User: What surface does this antibody Fv cover on its target, a DsrE family protein from a Xanthomonadales bacterium?

Target: MKALIFVTENHLSANVQWQYDRVMALLSYDYDVSLVFMNEGVSQLQSKMWNILGLMEVNQVYVFESGNELNTRLEYEVITISEIKELIAQVDIVI

Starting Fv: VH: DVQLQESGPSLVKPSQTLSLTCSVTGDSFTSNYVSWIRKFPGNRLEYMGFVSYFGSTNYNPSLKSRISITRDTSKNQYYLDLNSVTTEDTATYYCANRGLSYWGQGTLVTVSA VL: DIVLTQSPATLSVTPGNSVSLSCRASQSIYIDLHWYQQKSHESPRLLIKYASILVSGIPSRFSGSGSGTDFTLSINSVETEDFGMYFCQQSYNKPYTFGGGTKLEIK

In silico complex, binder last:
Amino acid sequence: MKALIFVTENHLSANVQWQYDRVMALLSYDYDVSLVFMNEGVSQLQSKMWNILGLMEVNQVYVFESGNELNTRLEYEVITISEIKELIAQVDIVI
Amino acid sequence: DVQLQESGPSLVKPSQTLSLTCSVTGDSFTSNYVSWIRKFPGNRLEYMGFVSYFGSTNYNPSLKSRISITRDTSKNQYYLDLNSVTTEDTATYYCANRGLSYWGQGTLVTVSA
Amino acid sequence: DIVLTQSPATLSVTPGNSVSLSCRASQSIYIDLHWYQQKSHESPRLLIKYASILVSGIPSRFSGSGSGTDFTLSINSVETEDFGMYFCQQSYNKPYTFGGGTKLEIK
């Protein structure tokens, strides 16, 4: 099953741990997971909290309309709104 | 699971463009990225570059002026073009997924007059 | 470019004995080091990812260790199907690079 996760909140937000635990659970059930970082959620990518994704071979990491190169060890692809719509059309669940 | 298979000519003349196709099967985000790797005579491996589903590329700087990697999303095919080849480009060419955990069988390309 | 130096270039071993293959990086690559086996006329086969994680379906006689610049692939009780080329590859920085390989051959 394919899941698309939108990461939109700052790394200090109360919801961050819940979302992180949810993603880890999906990966443990062999979901094919993609993440889109946008808005203040980009701070989560730069805070290194998602670095474990590299070890778990989660290579579908996207950043919405970032103009600047981000300070992260994760490889990511910058995408547009039309490309987000295309990802949504491919997945079984959106979180 | 993902399966990859290379296809294209086995002989190319110097100064021409080497063009190869990677056909990918499997319904996985793993198939959204394809890498090209080549193995020279003498067992040296070179990572050439990749292309993503949305067309983002990264090329080995040693090839950047000559290499193009593209995708046709309607065919789930990935293309390698290497311009202005010389005999030094004689190698076995592989396509693989981004994590290099699935590889095609490889295709030998000889560059000779 | 990050250079990976594999040693020895050739390693002769009698089946049943154990071996260790070395890969050294020209700078720290953390644990972003992967090991491949390639037999004659075959495609490379991923054995170990991220220095020490055994790939599903690979025999448990294969193991990996190391971090930073110094990495080891170990094969306990070498079997006849294990002979061939072994390559390390780093994914720490672009471009990704491979080591020059170690040939494992029968003694």

Reply: The site spans helices, strands and loops, mixing charged and hydrophobic side chains. All structures and outcomes here are computed predictions, not assay measurements. Binder residues carry VH or VL, and all others are the target's. Numbering is sequential along each chain.

User: Is VH Phe54Ile + VL Ile31Leu bad news for binding?

Reply: The starting Fv has no reliable placement, so its contacts are unknown. Yes, predicted binding worsens. The variant cannot be placed either, leaving the loss unexplained.

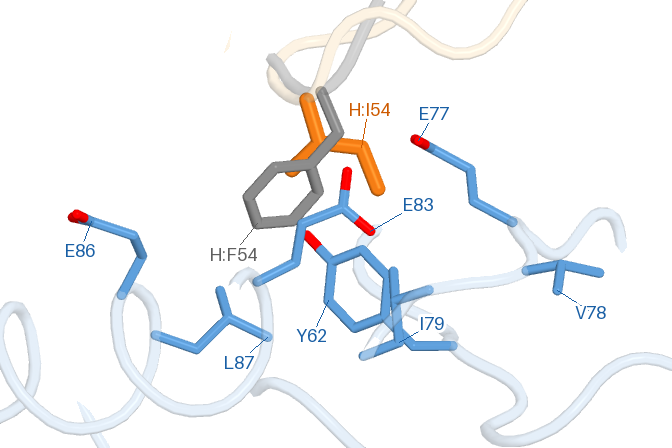
VH Phe54Ile appears with the old side chain gray, the new one orange, and target residues including Tyr62, Ile79 and Leu87 blue. Here and below, any dashes link polar atoms that lie close in one sampled model; a bond that most other predictions lack is treated as absent in the text.

User: Is VL Tyr96Gly a gain or a loss?

Reply: Seemingly a loss in predicted binding. The pose remains uncertain, so contacts cannot say why.

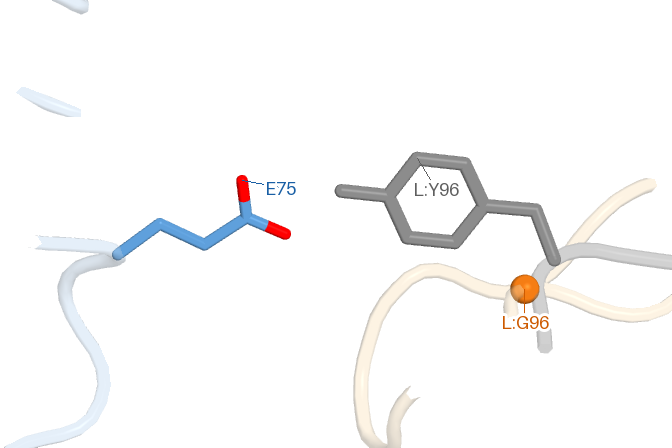
VL Tyr96Gly is shown with target Glu75.

User: Rate VH Phe29Tyr, in CDR-H1.

Reply: Harmful, the prediction says, again without a trustworthy pose to interpret.

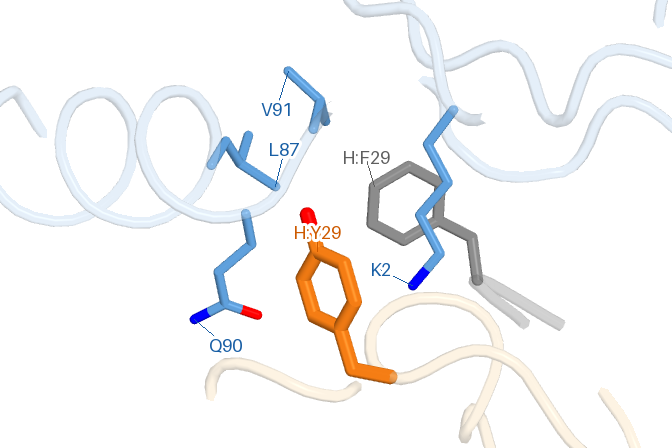
VH Phe29Tyr appears with target Lys2, Leu87 and Gln90, the old binder overlaid on the new pose.

User: Would neighboring VH Thr30Leu be worth keeping?

Reply: Yes, predicted binding improves, making this the baseline. A pose emerges, with the leucine grazing Glu57, Asn59 and Gln60. Such light contact explains little; perhaps leucine changes how the loop sits.

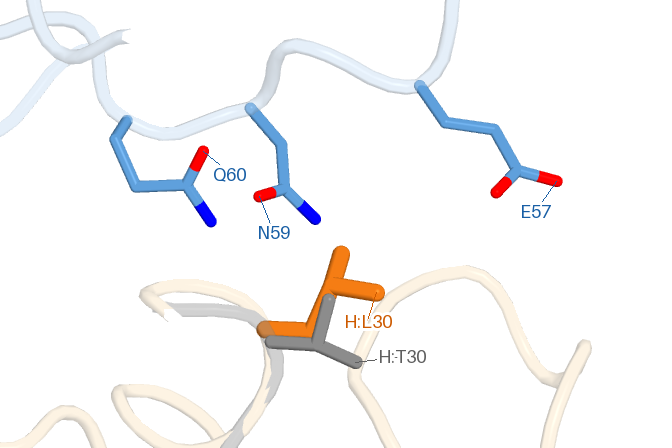
VH Thr30Leu is shown with target Glu57, Asn59 and Gln60.

User: What does VH Ser56Arg + VL Tyr92Asn do?

Reply: The CDR-H2 serine hydrogen-bonds to Glu77, and the CDR-L3 tyrosine rests against Arg73. The pair strengthens modelled binding and joins the baseline. Arginine forms salt bridges with Glu77 and Glu83 and bonds to Val78's backbone, while asparagine only brushes Arg73. Matching this acidic patch plausibly outweighs contacts lost elsewhere, though neither substitution is tested alone.

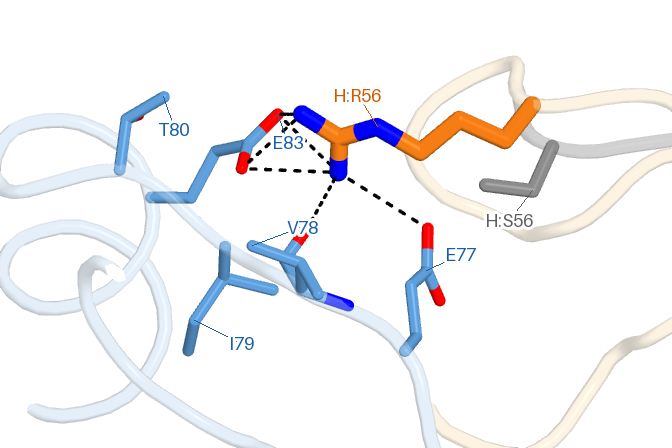
VH Ser56Arg is shown with target Glu77, Val78 and Glu83.

User: Is VH Tyr33Phe + VH Ser52Thr bad news?

Reply: The CDR-H1 tyrosine has no lasting contact, and the CDR-H2 serine hydrogen-bonds to Glu77. No, the prediction is neither good nor bad, so the baseline stays. Threonine keeps the bond and adds packing against Glu77, while phenylalanine remains disengaged.

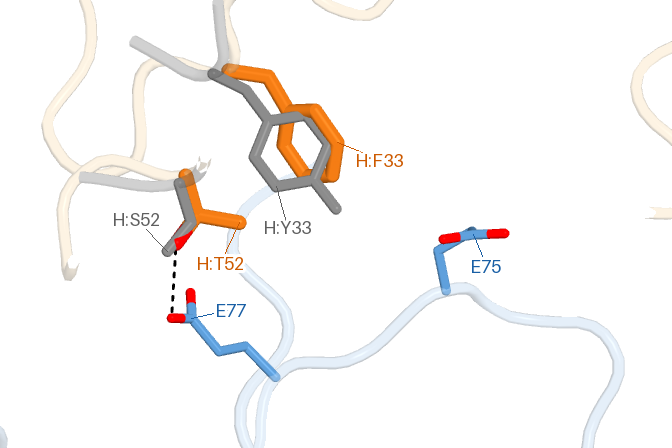
VH Tyr33Phe + VH Ser52Thr is shown with target Glu75 and Glu77.

User: Is VH Phe54Leu a gain or a loss?

Reply: This CDR-H2 ring lies against Tyr62, Glu77, Ile79, Glu83 and Leu87. A large predicted loss. The Fv no longer docks convincingly. Leucine is hydrophobic too, so the patch probably needs the ring's breadth and flatness, consistent with the earlier isoleucine variant.

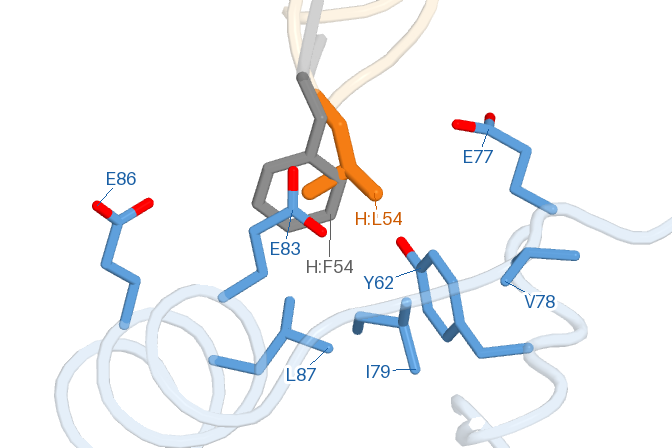
VH Phe54Leu is shown with target Tyr62, Ile79 and Leu87.

User: Rate VH Tyr53Arg + VL Lys49Thr + VL Tyr96Phe.

Reply: VH Tyr53 hydrogen-bonds to Glu86 and VL Tyr96 to Glu75, while the framework lysine forms a salt bridge with Glu57. Harmful to predicted binding. Arginine bonds to Gln90 instead, threonine loses contact, and phenylalanine, lacking the hydroxyl, only skims Glu75. Leaving these glutamates with fewer polar partners is the likely cost.

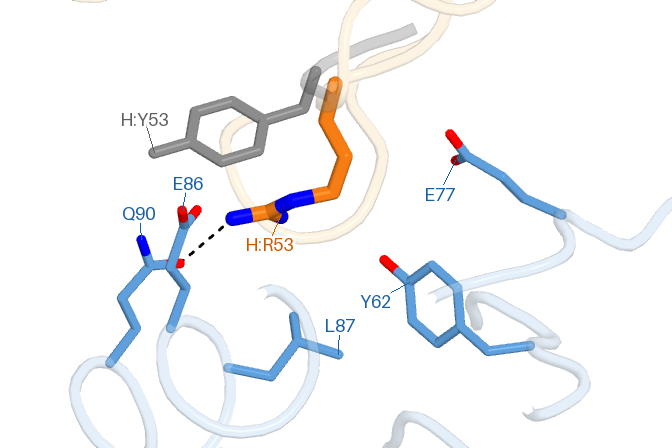
VH Tyr53Arg is shown with target Glu86, Leu87 and Gln90.

User: Would VH Tyr33Phe + VH Val34Thr + VH Ser52Thr be worth keeping?

Reply: Of these, only the serine engages the target, at Glu77. Yes, predicted binding improves greatly, and this becomes the baseline. VH Phe33 now lies across Glu75, Tyr76 and Glu77, and VH Thr52 bonds and nestles against Glu77. VH Ser31 and the VH Asn32 backbone gain hydrogen bonds to Asn59, although VH Arg98 loses its Glu75 salt bridge.

The other two substitutions are neutral together, so VH Val34Thr makes the difference in this setting. It has no steady contact itself and probably acts by repositioning CDR-H1.

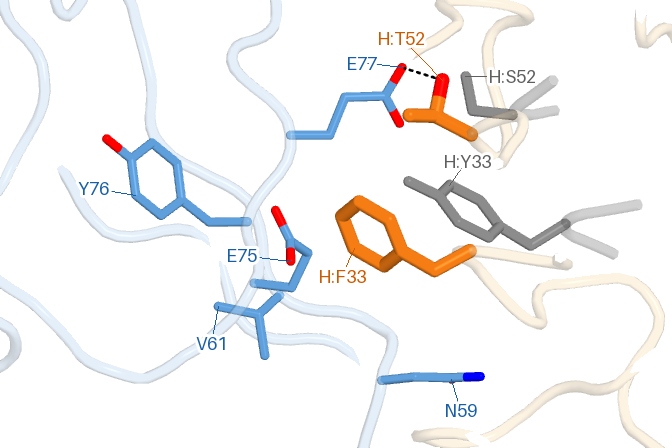
VH Tyr33Phe + VH Ser52Thr is shown with target Asn59, Glu75, Tyr76 and Glu77.

User: What does VH Leu30Ile + VL Lys94His do?

Reply: The leucine now leans on Lys2 and Gln90, and the CDR-L3 lysine forms a salt bridge with Glu75. Computed binding weakens sharply. Isoleucine contacts Leu87 instead, histidine offers Glu75 just a hydrogen bond, and CDR-H1 loses contacts with Asn59 and Glu77. Branching near the backbone and lost charge could both contribute.

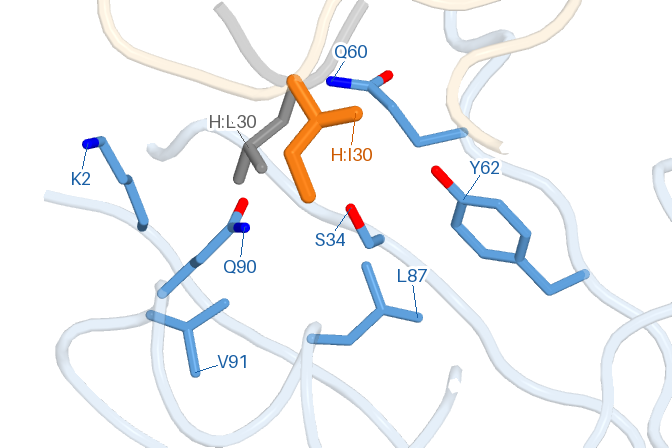
VH Leu30Ile is shown with target Lys2, Leu87 and Gln90.

User: Is VL Ile53Val bad news?

Reply: This CDR-L2 isoleucine touches Leu55. No, predicted binding is about the same, and the baseline stays. Valine still reaches Leu55, so the extra carbon seems dispensable.

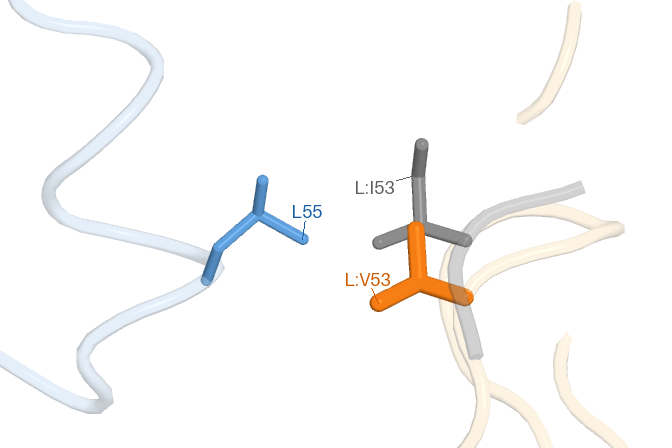
VL Ile53Val is shown with target Leu55.

User: Is VH Phe50Gly a gain or a loss?

Reply: This CDR-H2 ring presses against Glu75. A large loss in modelled binding. Glycine makes no contact, and CDR-H1 loses interactions with Lys2 and Glu77, suggesting that the ring also braces the neighboring loop.

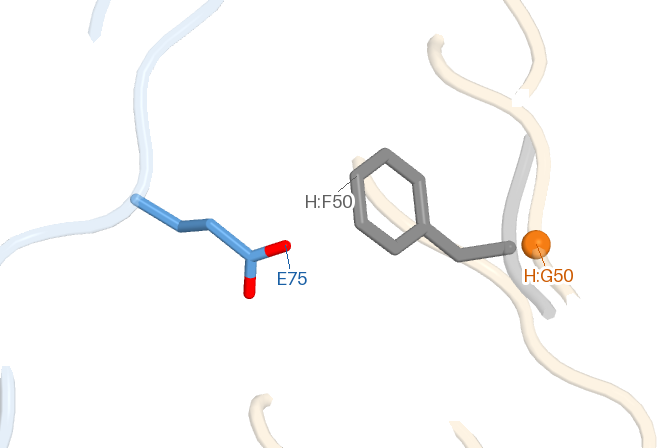
VH Phe50Gly is shown with target Glu75.

User: Rate VH Phe33Tyr + VH Thr52Ser + VH Ser101Gln.

Reply: The phenylalanine spans Glu75 to Glu77, the threonine bonds to Glu77, and the CDR-H3 serine grazes Glu57. Very harmful, by prediction. Tyrosine reaches only Glu75, serine keeps the Glu77 bond without the packing, and glutamine still just grazes Glu57. CDR-H1 loses bonds to Asp32 and Asn59. VH Thr34 may need its earlier companions, though the glutamine clouds that inference.

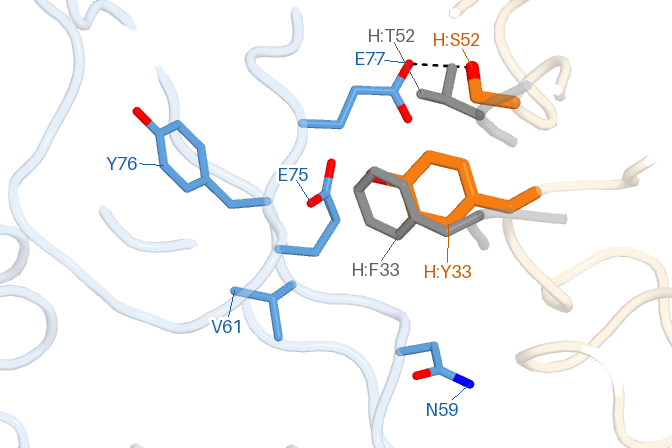
VH Phe33Tyr + VH Thr52Ser is shown with target Glu75, Tyr76 and Glu77.

User: Would VH Phe33Tyr + VH Arg98Asn + VL Tyr96Lys be worth keeping?

Reply: The phenylalanine covers Glu75 to Glu77, the CDR-H3 arginine contacts Asn59 and bonds to Glu57's backbone, and VL Tyr96 bonds to Glu75. No, expected binding declines steeply. The new tyrosine touches only Glu75, asparagine bonds to Asn59, and lysine finds no partner. CDR-H1 loses the same bonds as in the previous variant, hinting that the added hydroxyl fits poorly, though blame may be shared.

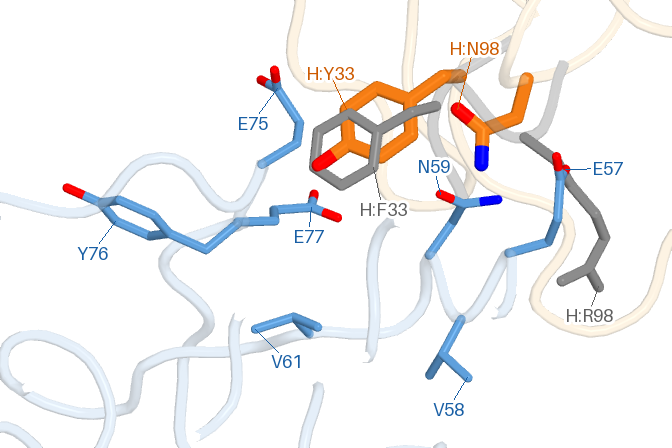
VH Phe33Tyr + VH Arg98Asn is shown with target Glu57, Asn59, Glu75 and Glu77.

User: What does VH Leu30Ile + VH Phe54Leu + VL Tyr96Asn do?

Reply: The leucine meets Lys2 and Gln90, the phenylalanine covers the patch around Ile79, and the tyrosine bonds to Glu75. Predicted binding weakens greatly, and no dependable pose remains. VH Phe54Leu, damaging alone in an earlier baseline, is the leading suspect.

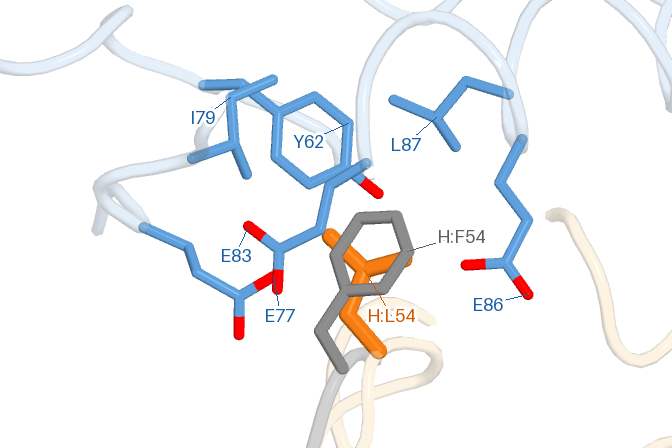
VH Phe54Leu is shown with target Tyr62, Ile79 and Leu87.

User: Is VH Ser28Arg + VH Leu30Met + VH Phe50Tyr bad news?

Reply: The CDR-H1 serine bonds to Asp32 and Gln60, the leucine meets Lys2 and Gln90, and the phenylalanine touches Glu75. Yes, predicted binding falls. Arginine forms a salt bridge with Asp30, methionine contacts Lys2 and Gln60, and tyrosine bonds to Glu75. However, VH Ser31 loses its bond to Asn59 and VH Asn32 its bond to Glu77, which may outweigh those additions.

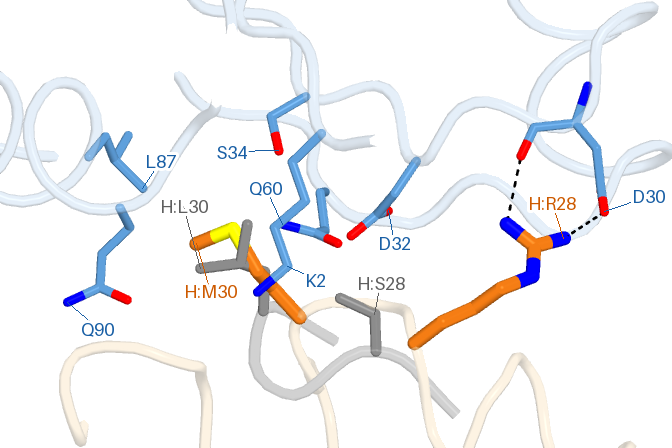
VH Ser28Arg + VH Leu30Met is shown with target Lys2, Asp30, Asp32 and Gln60.

User: Is VH Arg56Ser + VL Tyr96Arg a gain or a loss?

Reply: VH Arg56 bridges Glu77 and Glu83, and the tyrosine bonds to Glu75. A large predicted loss. Serine scarcely reaches Glu77, and CDR-H1 sheds hydrogen bonds. The new arginine forms a salt bridge with Glu75, but charge there apparently cannot compensate.

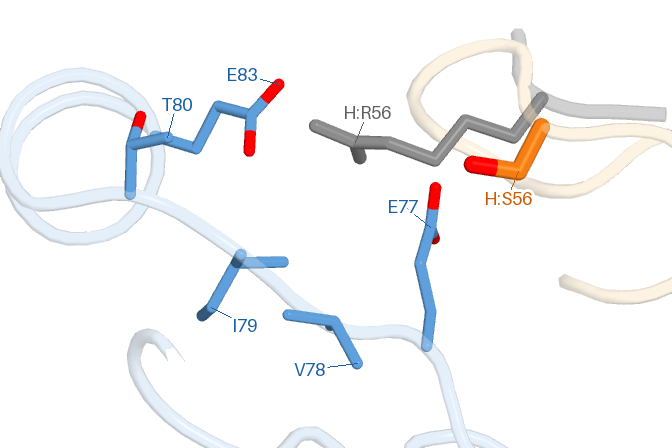
VH Arg56Ser is shown with target Glu77, Val78 and Glu83.

User: Rate VH Asn32Ile.

Reply: This CDR-H1 asparagine bonds to Glu77 and, through its backbone, to Asn59. Very harmful to computed binding. Isoleucine rests against Asn59, Gln60 and Val61 but makes neither bond, and its neighbors lose contacts too. The asparagine probably anchors a polar network that hydrophobic contact cannot replace.

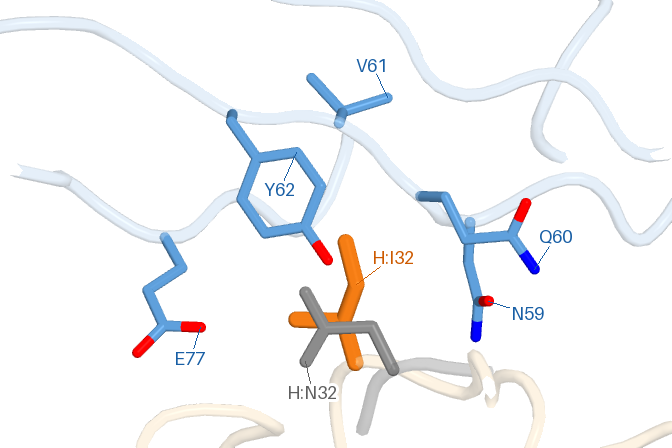
VH Asn32Ile is shown with target Asn59, Gln60, Val61 and Glu77.

User: Which design comes out best?

Reply: The baseline carrying VH Thr30Leu + VH Tyr33Phe + VH Val34Thr + VH Ser52Thr + VH Ser56Arg + VL Tyr92Asn. It is predicted to bind far better than the start, with a confidently modelled interface.

Final Fv: VH: DVQLQESGPSLVKPSQTLSLTCSVTGDSFLSNFTSWIRKFPGNRLEYMGFVTYFGRTNYNPSLKSRISITRDTSKNQYYLDLNSVTTEDTATYYCANRGLSYWGQGTLVTVSA VL: DIVLTQSPATLSVTPGNSVSLSCRASQSIYIDLHWYQQKSHESPRLLIKYASILVSGIPSRFSGSGSGTDFTLSINSVETEDFGMYFCQQSNNKPYTFGGGTKLEIK

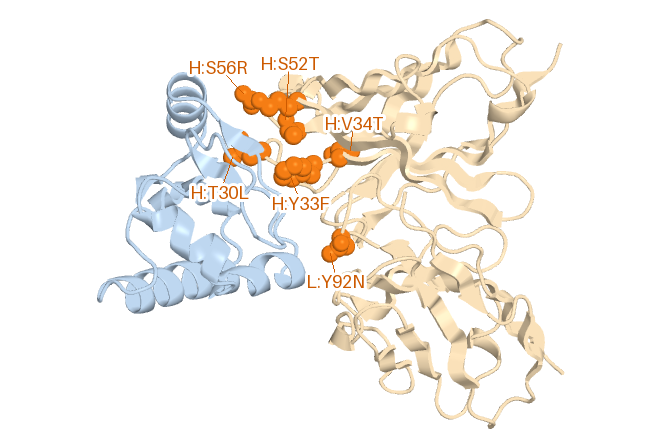
The whole complex shows the target pale blue, the binder pale orange, and side chains differing from the start as orange spheres.

User: What does this target want from a binder?

Reply: The predictions favor phenylalanine at VH 54 against Tyr62, Ile79 and Leu87, and arginine at VH 56 beside Glu77 and Glu83. Around Glu75 and Glu77, they favor phenylalanines at VH 33 and VH 50, together with polar partners: VH Asn32, VH Thr52, VL Lys94 and VL Tyr96. VH Leu30 and VH Thr34 appear to help seat CDR-H1. Several of these preferences rest only on combined substitutions.

The predictions argue against shrinking the rings at VH 50 and VH 54, making VH 32 hydrophobic, stripping the glutamates of their partners, or adding peripheral contacts at the expense of CDR-H1's hydrogen bonds to Asn59 and Glu77.